# Interface substitutions in a minibinder against a Pyramidobacter killer protein

The starting design is a helical, 76-residue minibinder that sits against the plasmid maintenance system killer protein from Pyramidobacter, using mainly its first two helices.

Target sequence: MLTTFKSKRLERVCTSDKAAIRAYGVEMAGKLVQRLNEIHAADSVDFLLAHRIGRCHELHGNLEGTLAMDLVQPHRLLFTRDGRIQGIEAVKITKIENDYH

Starting binder: QEFLVGQNEDYKNFRAFIFNSVKDVELFKKLKKFFKEAEEKRPKSEEEFYKLFEEFKKKLPKKERKILEEILKRLQ

Computed backbone of the complex, before any changes:
């Protein structure tokens, strides 16, 4: 799937290994790269959900419509569906969350 | 020990960076096909992989090649 980013900070972290390591460390940077590669390889969000890739699941309540994938606990990668562009599904990366609080 | 493109961390970072940067749908489709086929060929070295990538880049239409080359400049 295509990826878009809610902020320039998220884009920088997701497109630069050095930036990801500086912000979150080597282990988190590696897991982030793994999740992004899984998203790019998938044809749909429904595929991620059906196969539980990265424990992909829908959030509820005030985050309705947001999906989460695991990073290094307690961190999660949050994203939303971002429509289709010429038959290709897109997602928007919205947050690298610390789920600890 | 063998070069395993799908397991190499520098390769995984390179692939993720490209896919996170590409916004052009036709280039995205061609890149997805290229990386899938290149991984299936199991290149024996990093040099062999980059030869395949250079050949792929040269065959792109001018618009798509320019977009990809701008993305690659950000790696420098």
């Amino acid at each position: 799937m295509l990826t878009t980013f809610k902020s320039k900070r998220l884009e920088r972290v997701c497109t630069s290994d050095k930036a990801a390591i500086r912000a979150y460390g080597v282990e988190m940077a590696g897991k982030l790269v793994q999740r992004l590669n899984e998203i790019h390889a998938a044809d749909s969000v429904d595929f991620l959900l059906a196969h539980r890739i990265g424990r992909c699941h829908e959030l509820h309540g005030n985050l309705e419509g947001t999906l989460a994938m695991d990073l290094v606990q307690p961190h999660r990668l949050l994203f939303t569906r971002d429509g289709r562009i010429q038959g290709i599904e897109a997602v928007k990366i919205t947050k690298i969350e610390n789920d600890y609080h | 020990q063998e070069f395993l493109v799908g397991q190499n961390e520098d390769y995984k970072n390179f692939r993720a960076f490209i896919f996170n940067s590409v916004k052009d749908v036709e280039l995205f489709k061609k890149l997805k096909k290229f990386f899938k086929e290149a991984e299936e060929k199991r290149p024996k070295s990093e040099e062999e992989f980059y030869k395949l990538f250079e050949e792929f880049k040269k065959k792109l239409p001018k618009k798509e090649r320019k977009i990809l080359e701008e993305i690659l400049k950000r790696l420098q």

On binder helix 1, Lys12 and Arg15 hydrogen-bond to target Asn37, while Asn13, Phe17 and Phe19 rest against target Asp17, Thr15 and His40, respectively. Binder Asn20 hydrogen-bonds to target Thr3, His40 and the Cys14 backbone. On helix 2, Val25, Phe28 and Lys29 cover a largely nonpolar target patch of Met1, Leu2, Ile85, Gln86 and Ile88, and binder Lys32 forms a salt bridge with target Asp43.

All structures and outcomes here are computed predictions, not measurements. Each trial alters the incumbent, the best binder so far, and is compared with it.

## Trial 1: p.Ala16Met and p.Phe19Tyr

Binder Ala16, which grazes target Val33, Asn37 and His40, becomes methionine. Binder Phe19, which lies against target His40, becomes tyrosine. I'd call the pair a predicted loser for binding. The variant cannot be placed reliably on the target, so neither substitution can be singled out, and the starting design stays.

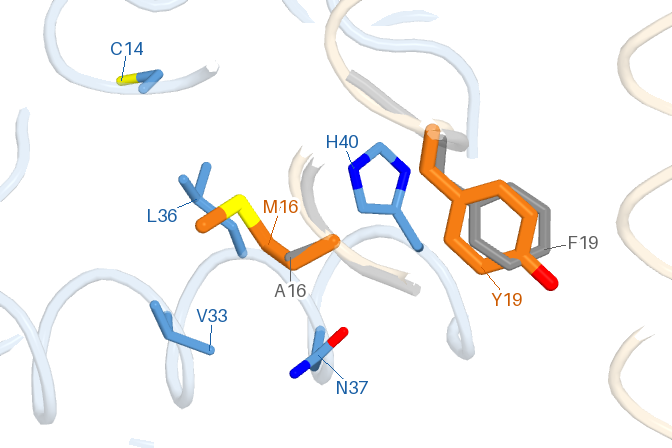
Binder p.Ala16Met and p.Phe19Tyr, with old side chains in gray, new ones in orange, and target residues including Val33, Asn37 and His40 in blue. The close-ups each come from a single predicted structure, whose polar contacts are dashed; some don't hold up in repeat predictions, and the text doesn't count them.

## Trial 2: p.Arg15Phe and p.Phe19Tyr

Phenylalanine replaces binder Arg15, a hydrogen-bond partner of target Asn37, and tyrosine again replaces the phenylalanine beside target His40. It seems from the prediction that this variant binds less strongly than the incumbent. No trustworthy pose emerges. Binder Tyr19 is a suspect because both losses share it, but it is never tested alone.

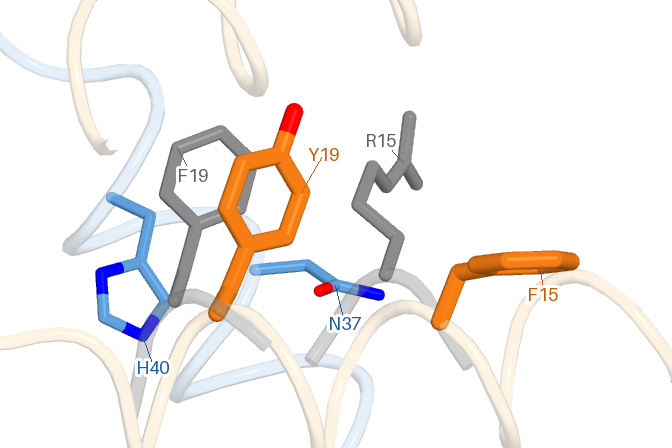
Binder p.Arg15Phe and p.Phe19Tyr with target Asn37 and His40.

## Trial 3: p.Val25Tyr

Binder Val25, on helix 2 against target Ile85 and Gln86, becomes tyrosine. The substitution leads to a predicted affinity loss and is dropped. Its placement is uncertain, but a long aromatic side chain may fit poorly where compact valine meets the target.

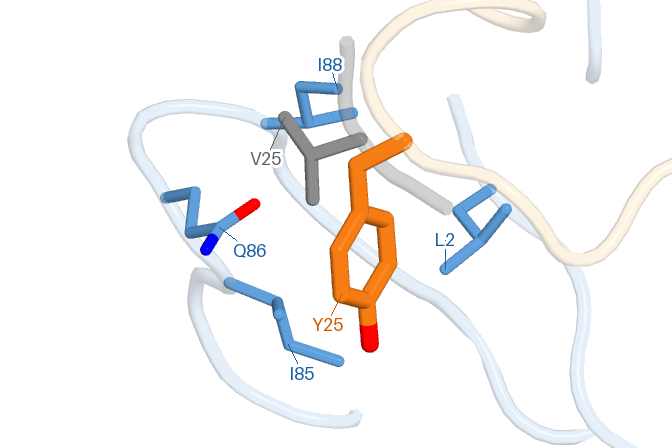
Binder p.Val25Tyr with target Leu2, Ile85, Gln86 and Ile88.

## Trial 4: p.Arg15Lys and p.Phe19Leu

Lysine replaces binder Arg15 at target Asn37, and leucine replaces binder Phe19 at target His40. When binding is modelled, the result is a gain over the incumbent, and both substitutions carry forward.

Binder Lys15 only brushes target Asn37, while Leu19 keeps the His40 contact. Binder Phe17 now spreads onto target Cys14, Ser16 and Asp17, although binder Lys32 loses a hydrogen bond to the target Ala41 backbone. The smaller side chains may together let helix 1 settle more closely.

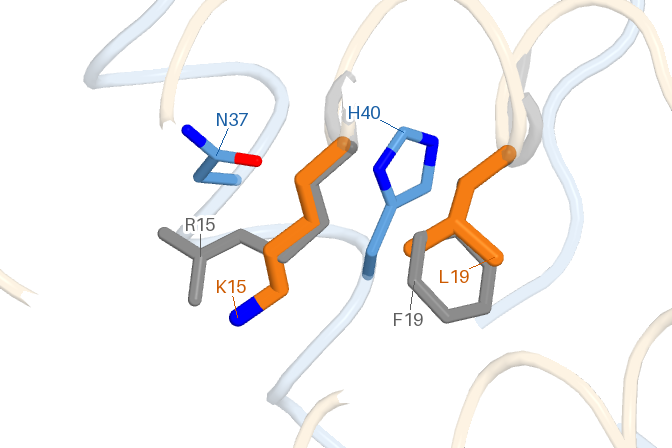
Binder p.Arg15Lys and p.Phe19Leu with target Asn37 and His40.

## Trial 5: p.Asn20Ile

Isoleucine replaces binder Asn20, which hydrogen-bonds to target Thr3, His40 and the Cys14 backbone and touches target Phe5 and Leu36. I'd expect this substitution to be a loser for binding. The model offers no dependable pose, but isoleucine's side chain can neither donate nor accept hydrogen bonds, so losing the amide is the likely cost.

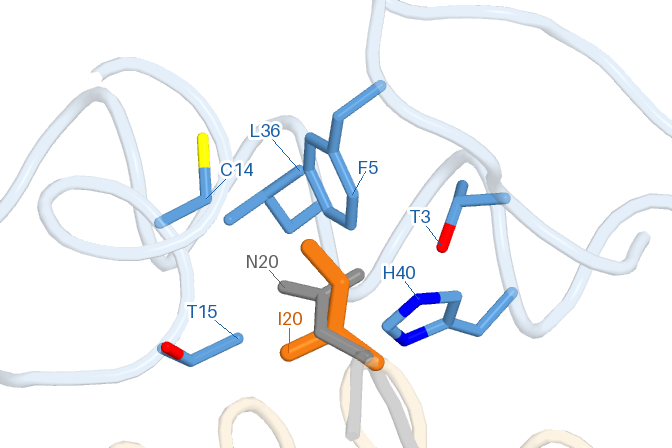
Binder p.Asn20Ile with target Thr3, Phe5, Cys14, Leu36 and His40.

## Trial 6: p.Asn13Asp and p.Ala16Ile

Binder Asn13, in faint contact with target Asp17 and Val33, becomes aspartate. Binder Ala16, now against target Val33, becomes isoleucine. This variant seems, as modelled, to bind far less strongly than the incumbent. Its contacts are unresolved. The new carboxylate might repel target Asp17, and β-branched isoleucine suits a helix less well than alanine does.

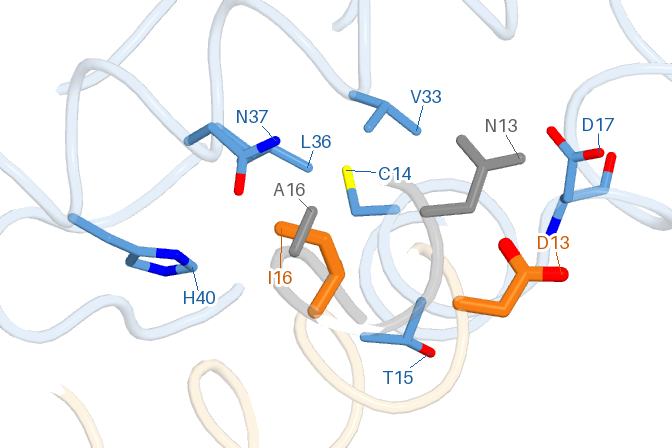
Binder p.Asn13Asp and p.Ala16Ile with target residues including Asp17, Val33 and Asn37.

## Trial 7: p.Phe17Trp and p.Lys29Glu

Tryptophan replaces binder Phe17, which covers target Cys14 through Asp17 and Val33. Glutamate replaces binder Lys29, which leans on target Ile88. Predicted affinity falls. With no credible complex to inspect, the effect of the larger ring cannot be separated from that of the charge reversal.

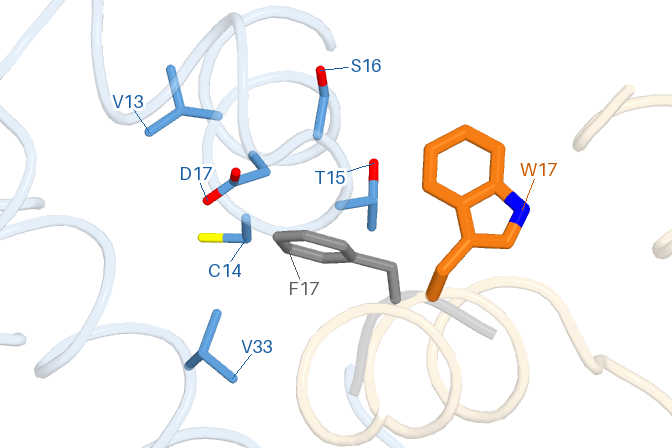
Binder p.Phe17Trp with target Val13 through Asp17 and Val33.

## Trial 8: p.Phe17Leu and p.Leu19Val

Binder Phe17, over that same target stretch, becomes leucine, and binder Leu19, at target His40, becomes valine. The computed result for binding is a loss relative to the incumbent. Val19 still reaches target His40, but Leu17 retains only target Thr15 and Ser16. It gives up surface without adding a polar interaction, which plausibly contributes.

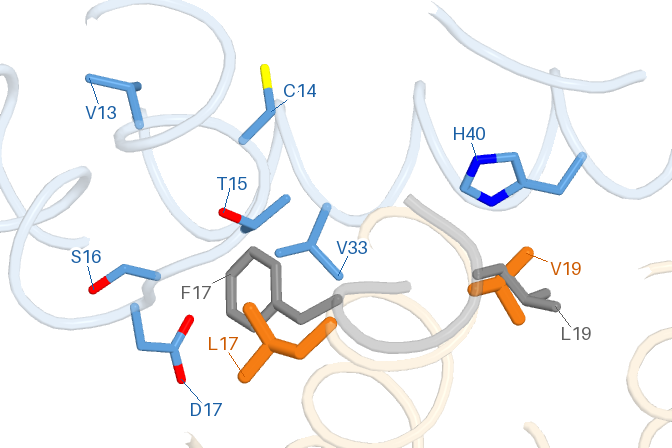
Binder p.Phe17Leu and p.Leu19Val with target Val13 through Asp17, Val33 and His40.

## Trial 9: p.Phe28Tyr

Binder Phe28, nestled against target Met1, Leu2 and Ile88, becomes tyrosine. I'd call this a predicted winner for binding, and it joins the incumbent.

The ring stays against target Met1 and Leu2, while the new hydroxyl hydrogen-bonds to their backbone and to target His40. Binder Asn20 loses its packing against that histidine. The gain belongs to this substitution, probably because tyrosine satisfies polar groups at the edge of a nonpolar patch while keeping the aromatic contact.

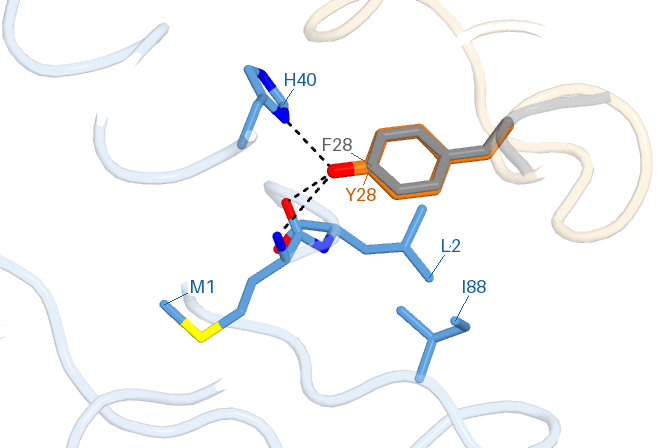
Binder p.Phe28Tyr with target Met1, Leu2, His40 and Ile88.

## Trial 10: p.Ala16Tyr and p.Ser21Asn

Tyrosine replaces binder Ala16, whose backbone hydrogen-bonds to target Asn37. Asparagine replaces binder Ser21, which skims target Thr15. The prediction suggests much weaker binding than the incumbent's. No clear binding mode is found. A rigid ring at position 16 may crowd the target helix, though Asn21 could also contribute.

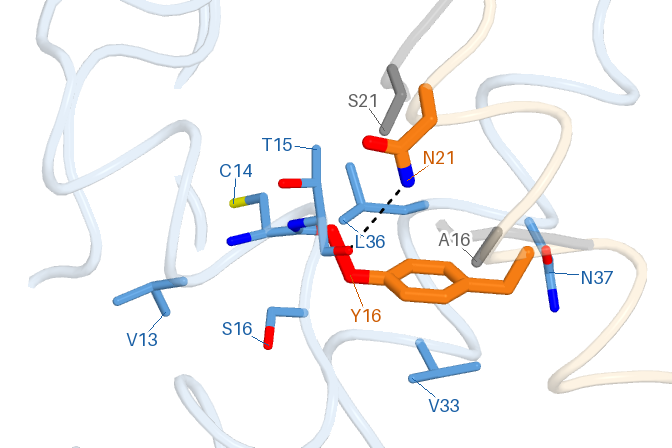
Binder p.Ala16Tyr and p.Ser21Asn with target residues including Thr15, Val33 and Asn37.

## Trial 11: p.Ala16Gly and p.Leu19His

Binder Ala16, bonded through its backbone to target Asn37, becomes glycine, and binder Leu19, against target His40, becomes histidine. The pair gives a large predicted affinity loss. Both contacts survive, so they do not explain it. Glycine may loosen helix 1, or position 19 may prefer a nonpolar side chain.

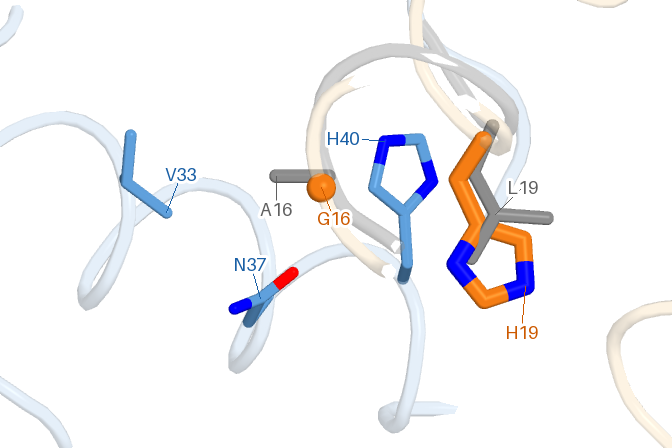
Binder p.Ala16Gly and p.Leu19His with target Val33, Asn37 and His40.

## Trial 12: p.Phe17His and p.Val25Pro

Histidine replaces binder Phe17, which spans target Cys14 through Asp17 and Val33. Proline replaces binder Val25 at target Ile85 and Gln86. Modelled binding shows a gain over the incumbent, and both substitutions are kept.

Binder His17 covers less of the target but hydrogen-bonds to its Asp17. Pro25 preserves valine's contacts, and binder Asn20 loses touch with target Leu36. A polar partner for the carboxylate is a plausible explanation, but proline's share is unknown.

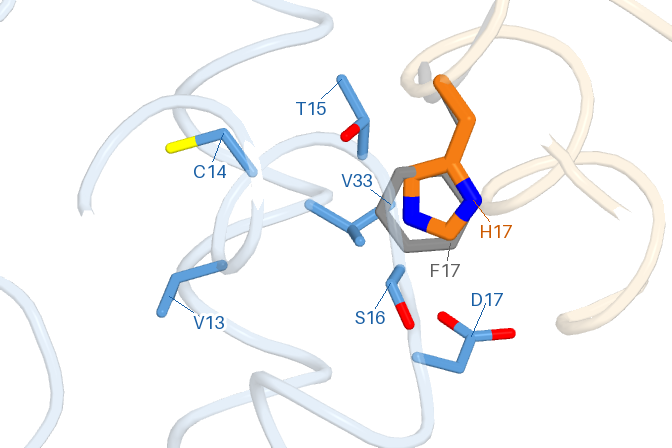
Binder p.Phe17His with target Val13 through Asp17 and Val33.

## Trial 13: p.His17Phe and p.Asn20Ile

Binder His17, hydrogen-bonded to target Asp17, returns to phenylalanine. Binder Asn20, linked to target Thr3, Cys14 and His40, becomes isoleucine. I'd call this a loser for predicted binding by a wide margin. The pose is unreliable, but neither new side chain can hydrogen-bond, which probably leaves polar target groups without partners.

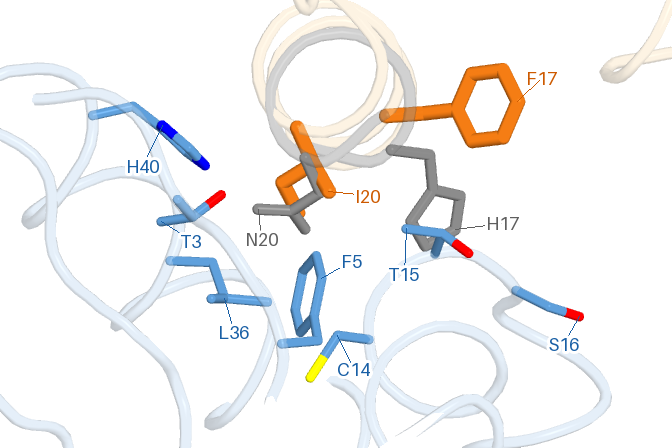
Binder p.His17Phe and p.Asn20Ile with target residues including Thr3, Cys14, Thr15 and His40.

## Trial 14: p.Ser21Ala and p.Lys29Phe

Binder Ser21, just within reach of target Thr15, becomes alanine, and binder Lys29, against target Ile88, becomes phenylalanine. It appears from the computation that the variant binds far less strongly than the incumbent. There is no settled pose to explain why. Both trials replacing Lys29 lose, though each includes another substitution.

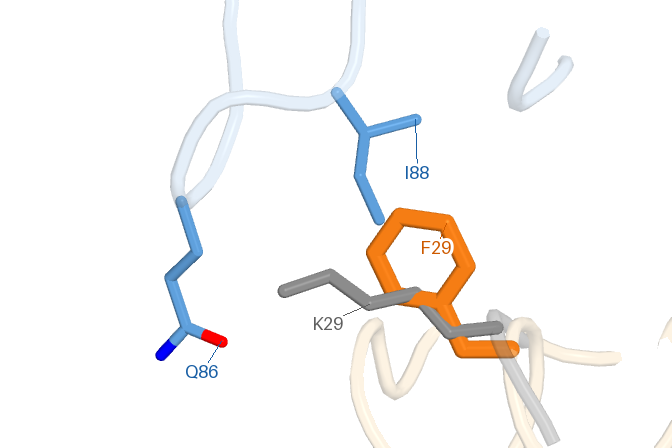
Binder p.Lys29Phe with target Gln86 and Ile88.

## Trial 15: p.Ala16Leu

Leucine replaces binder Ala16, which holds target Asn37 through a backbone hydrogen bond. Predicted affinity drops sharply, and alanine stays.

Leu16 meets target Val33, Leu36 and Asn37, and binder Asn20 gains contact with target Thr15. However, hydrogen bonds vanish between the binder Lys12 backbone and target Asn37, and between binder Asn20 and target Thr3. With these neighbors, leucine may shift the helix at a cost its added packing does not repay.

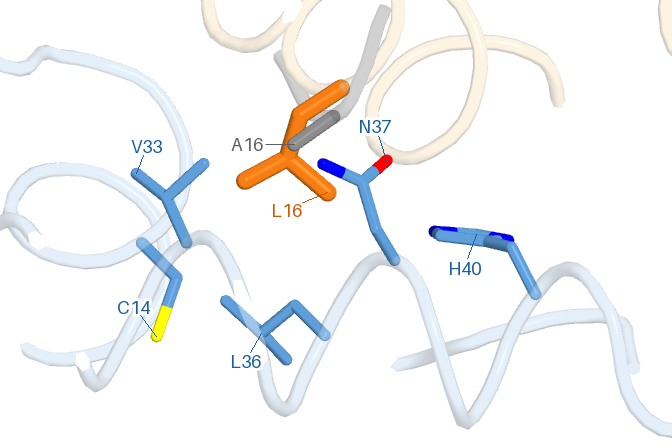
Binder p.Ala16Leu with target Cys14, Val33, Leu36, Asn37 and His40.

## Trial 16: p.Lys15Arg, p.His17Leu, p.Leu19Phe and p.Tyr28Phe

Binder Lys15, Leu19 and Tyr28 revert to their starting residues. They touch target Asn37, His40 and the patch around Met1, respectively. Binder His17, the partner of target Asp17, becomes leucine. For computed binding, the result is a large loss relative to the incumbent.

Binder Arg15 and Lys32 regain hydrogen bonds to target Asn37 and Ala41, and Phe19 still meets target His40. Binder Leu17 and Phe28, however, lack their predecessors' hydrogen bonds, which likely outweighs what is recovered.

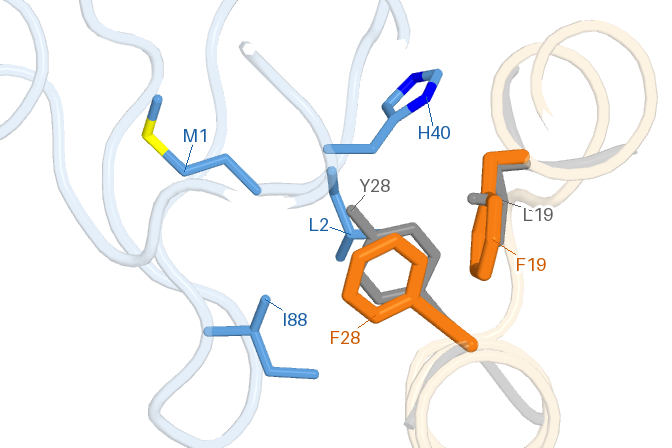
Binder p.Leu19Phe and p.Tyr28Phe with target Met1, Leu2, His40 and Ile88.

## Trial 17: p.Lys32Asp and p.Leu75Thr

Aspartate replaces binder Lys32, which pairs with target Asp43 and hydrogen-bonds to the target His40 backbone. Threonine replaces binder Leu75, on helix 4 against target Thr15. I'd call the pair a heavy loser for predicted binding. The complex is poorly defined. Turning a salt bridge into facing negative charges is a likely cause, although Thr75 is not cleared.

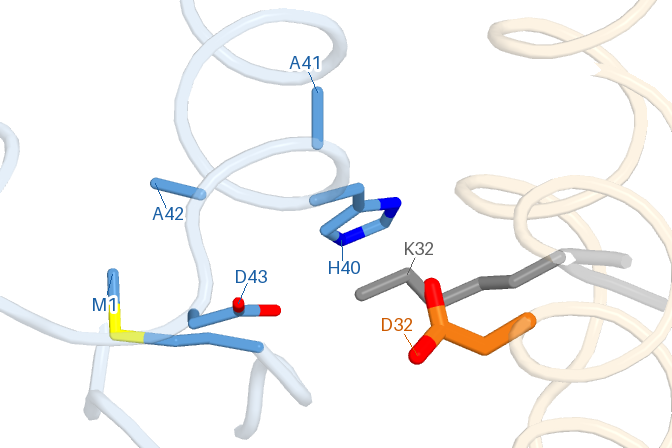
Binder p.Lys32Asp with target Met1 and His40 through Asp43.

## Trial 18: p.Lys12Gln, p.Ala16Leu, p.His17Lys and p.Leu19Met

Binder Lys12 and Ala16, whose backbones hydrogen-bond to target Asn37, become glutamine and leucine. Binder His17, at target Asp17, becomes lysine, and binder Leu19, at target His40, becomes methionine. It seems from the prediction that this variant binds more strongly than the incumbent, and all four substitutions carry forward.

Gln12 keeps the backbone bond to target Asn37 and also bonds to it through its side chain. Leu16 lies against target Val33, Leu36 and Asn37, Lys17 forms a salt bridge with target Asp17, and Met19 stays on target His40. Elsewhere, binder Tyr28 regains a hydrogen bond to the target Leu2 backbone, while binder Asn20 loses target Thr3 and Phe5, and binder Pro25 loses target Ile85.

Leu16 alone is a large predicted loss in trial 15, so its companions make the difference. They may hold helix 1 in a position that accommodates leucine, but none can be credited individually.

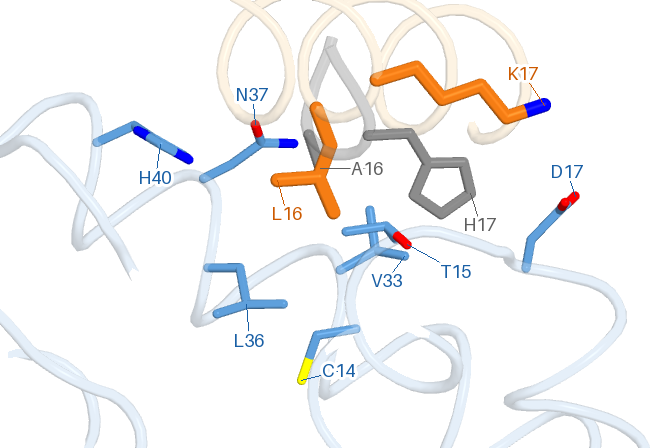
Binder p.Ala16Leu and p.His17Lys with target residues including Asp17, Val33, Leu36 and Asn37.

## The resulting design

The trial 18 variant is the best overall, with predicted binding far better than the starting design's. It carries p.Lys12Gln, p.Arg15Lys, p.Ala16Leu, p.Phe17Lys, p.Phe19Met, p.Val25Pro and p.Phe28Tyr, and its interface is modelled with confidence.

Final binder: QEFLVGQNEDYQNFKLKIMNSVKDPELYKKLKKFFKEAEEKRPKSEEEFYKLFEEFKKKLPKKERKILEEILKRLQ

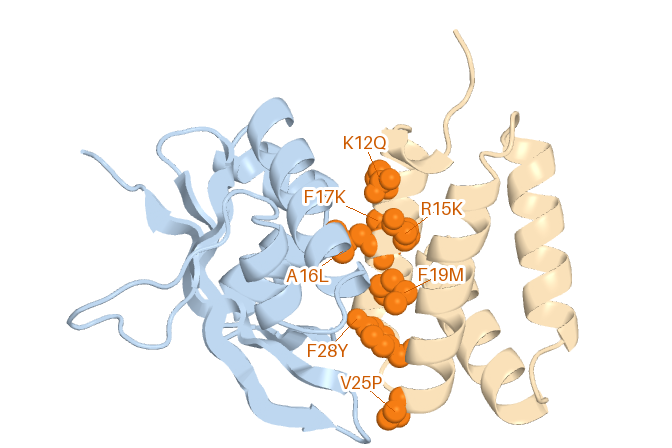
The whole final complex, with the target pale blue, the binder pale orange and side chains that differ from the start as orange spheres.

## What this target wants from a binder

On helix 1, the predictions favor asparagine at position 20, hydrogen-bonded to target His40 and the Cys14 backbone. They also favor a polar or positive partner for target Asp17 at position 17, and a flexible nonpolar residue such as leucine or methionine at 19, against target His40. Binder Gln12 and Lys15 suit target Asn37. Apart from Asn20, these preferences rest on combined substitutions.

On helix 2, the clearest preference is tyrosine at 28, with its ring on target Met1 and Leu2 and its hydroxyl bonded to their backbone and to target His40. The predictions also favor compact valine or proline at 25 and, less certainly, lysines at 29 and 32, facing target Ile88 and Asp43.

They disfavor isoleucine at 20, tyrosine at 25 and the tested combinations that put an acid at 13, 29 or 32. Binder position 16 needs particular care: every variant replacing its alanine fares worse in the predictions, except the one in which leucine arrives with Gln12, Lys17 and Met19.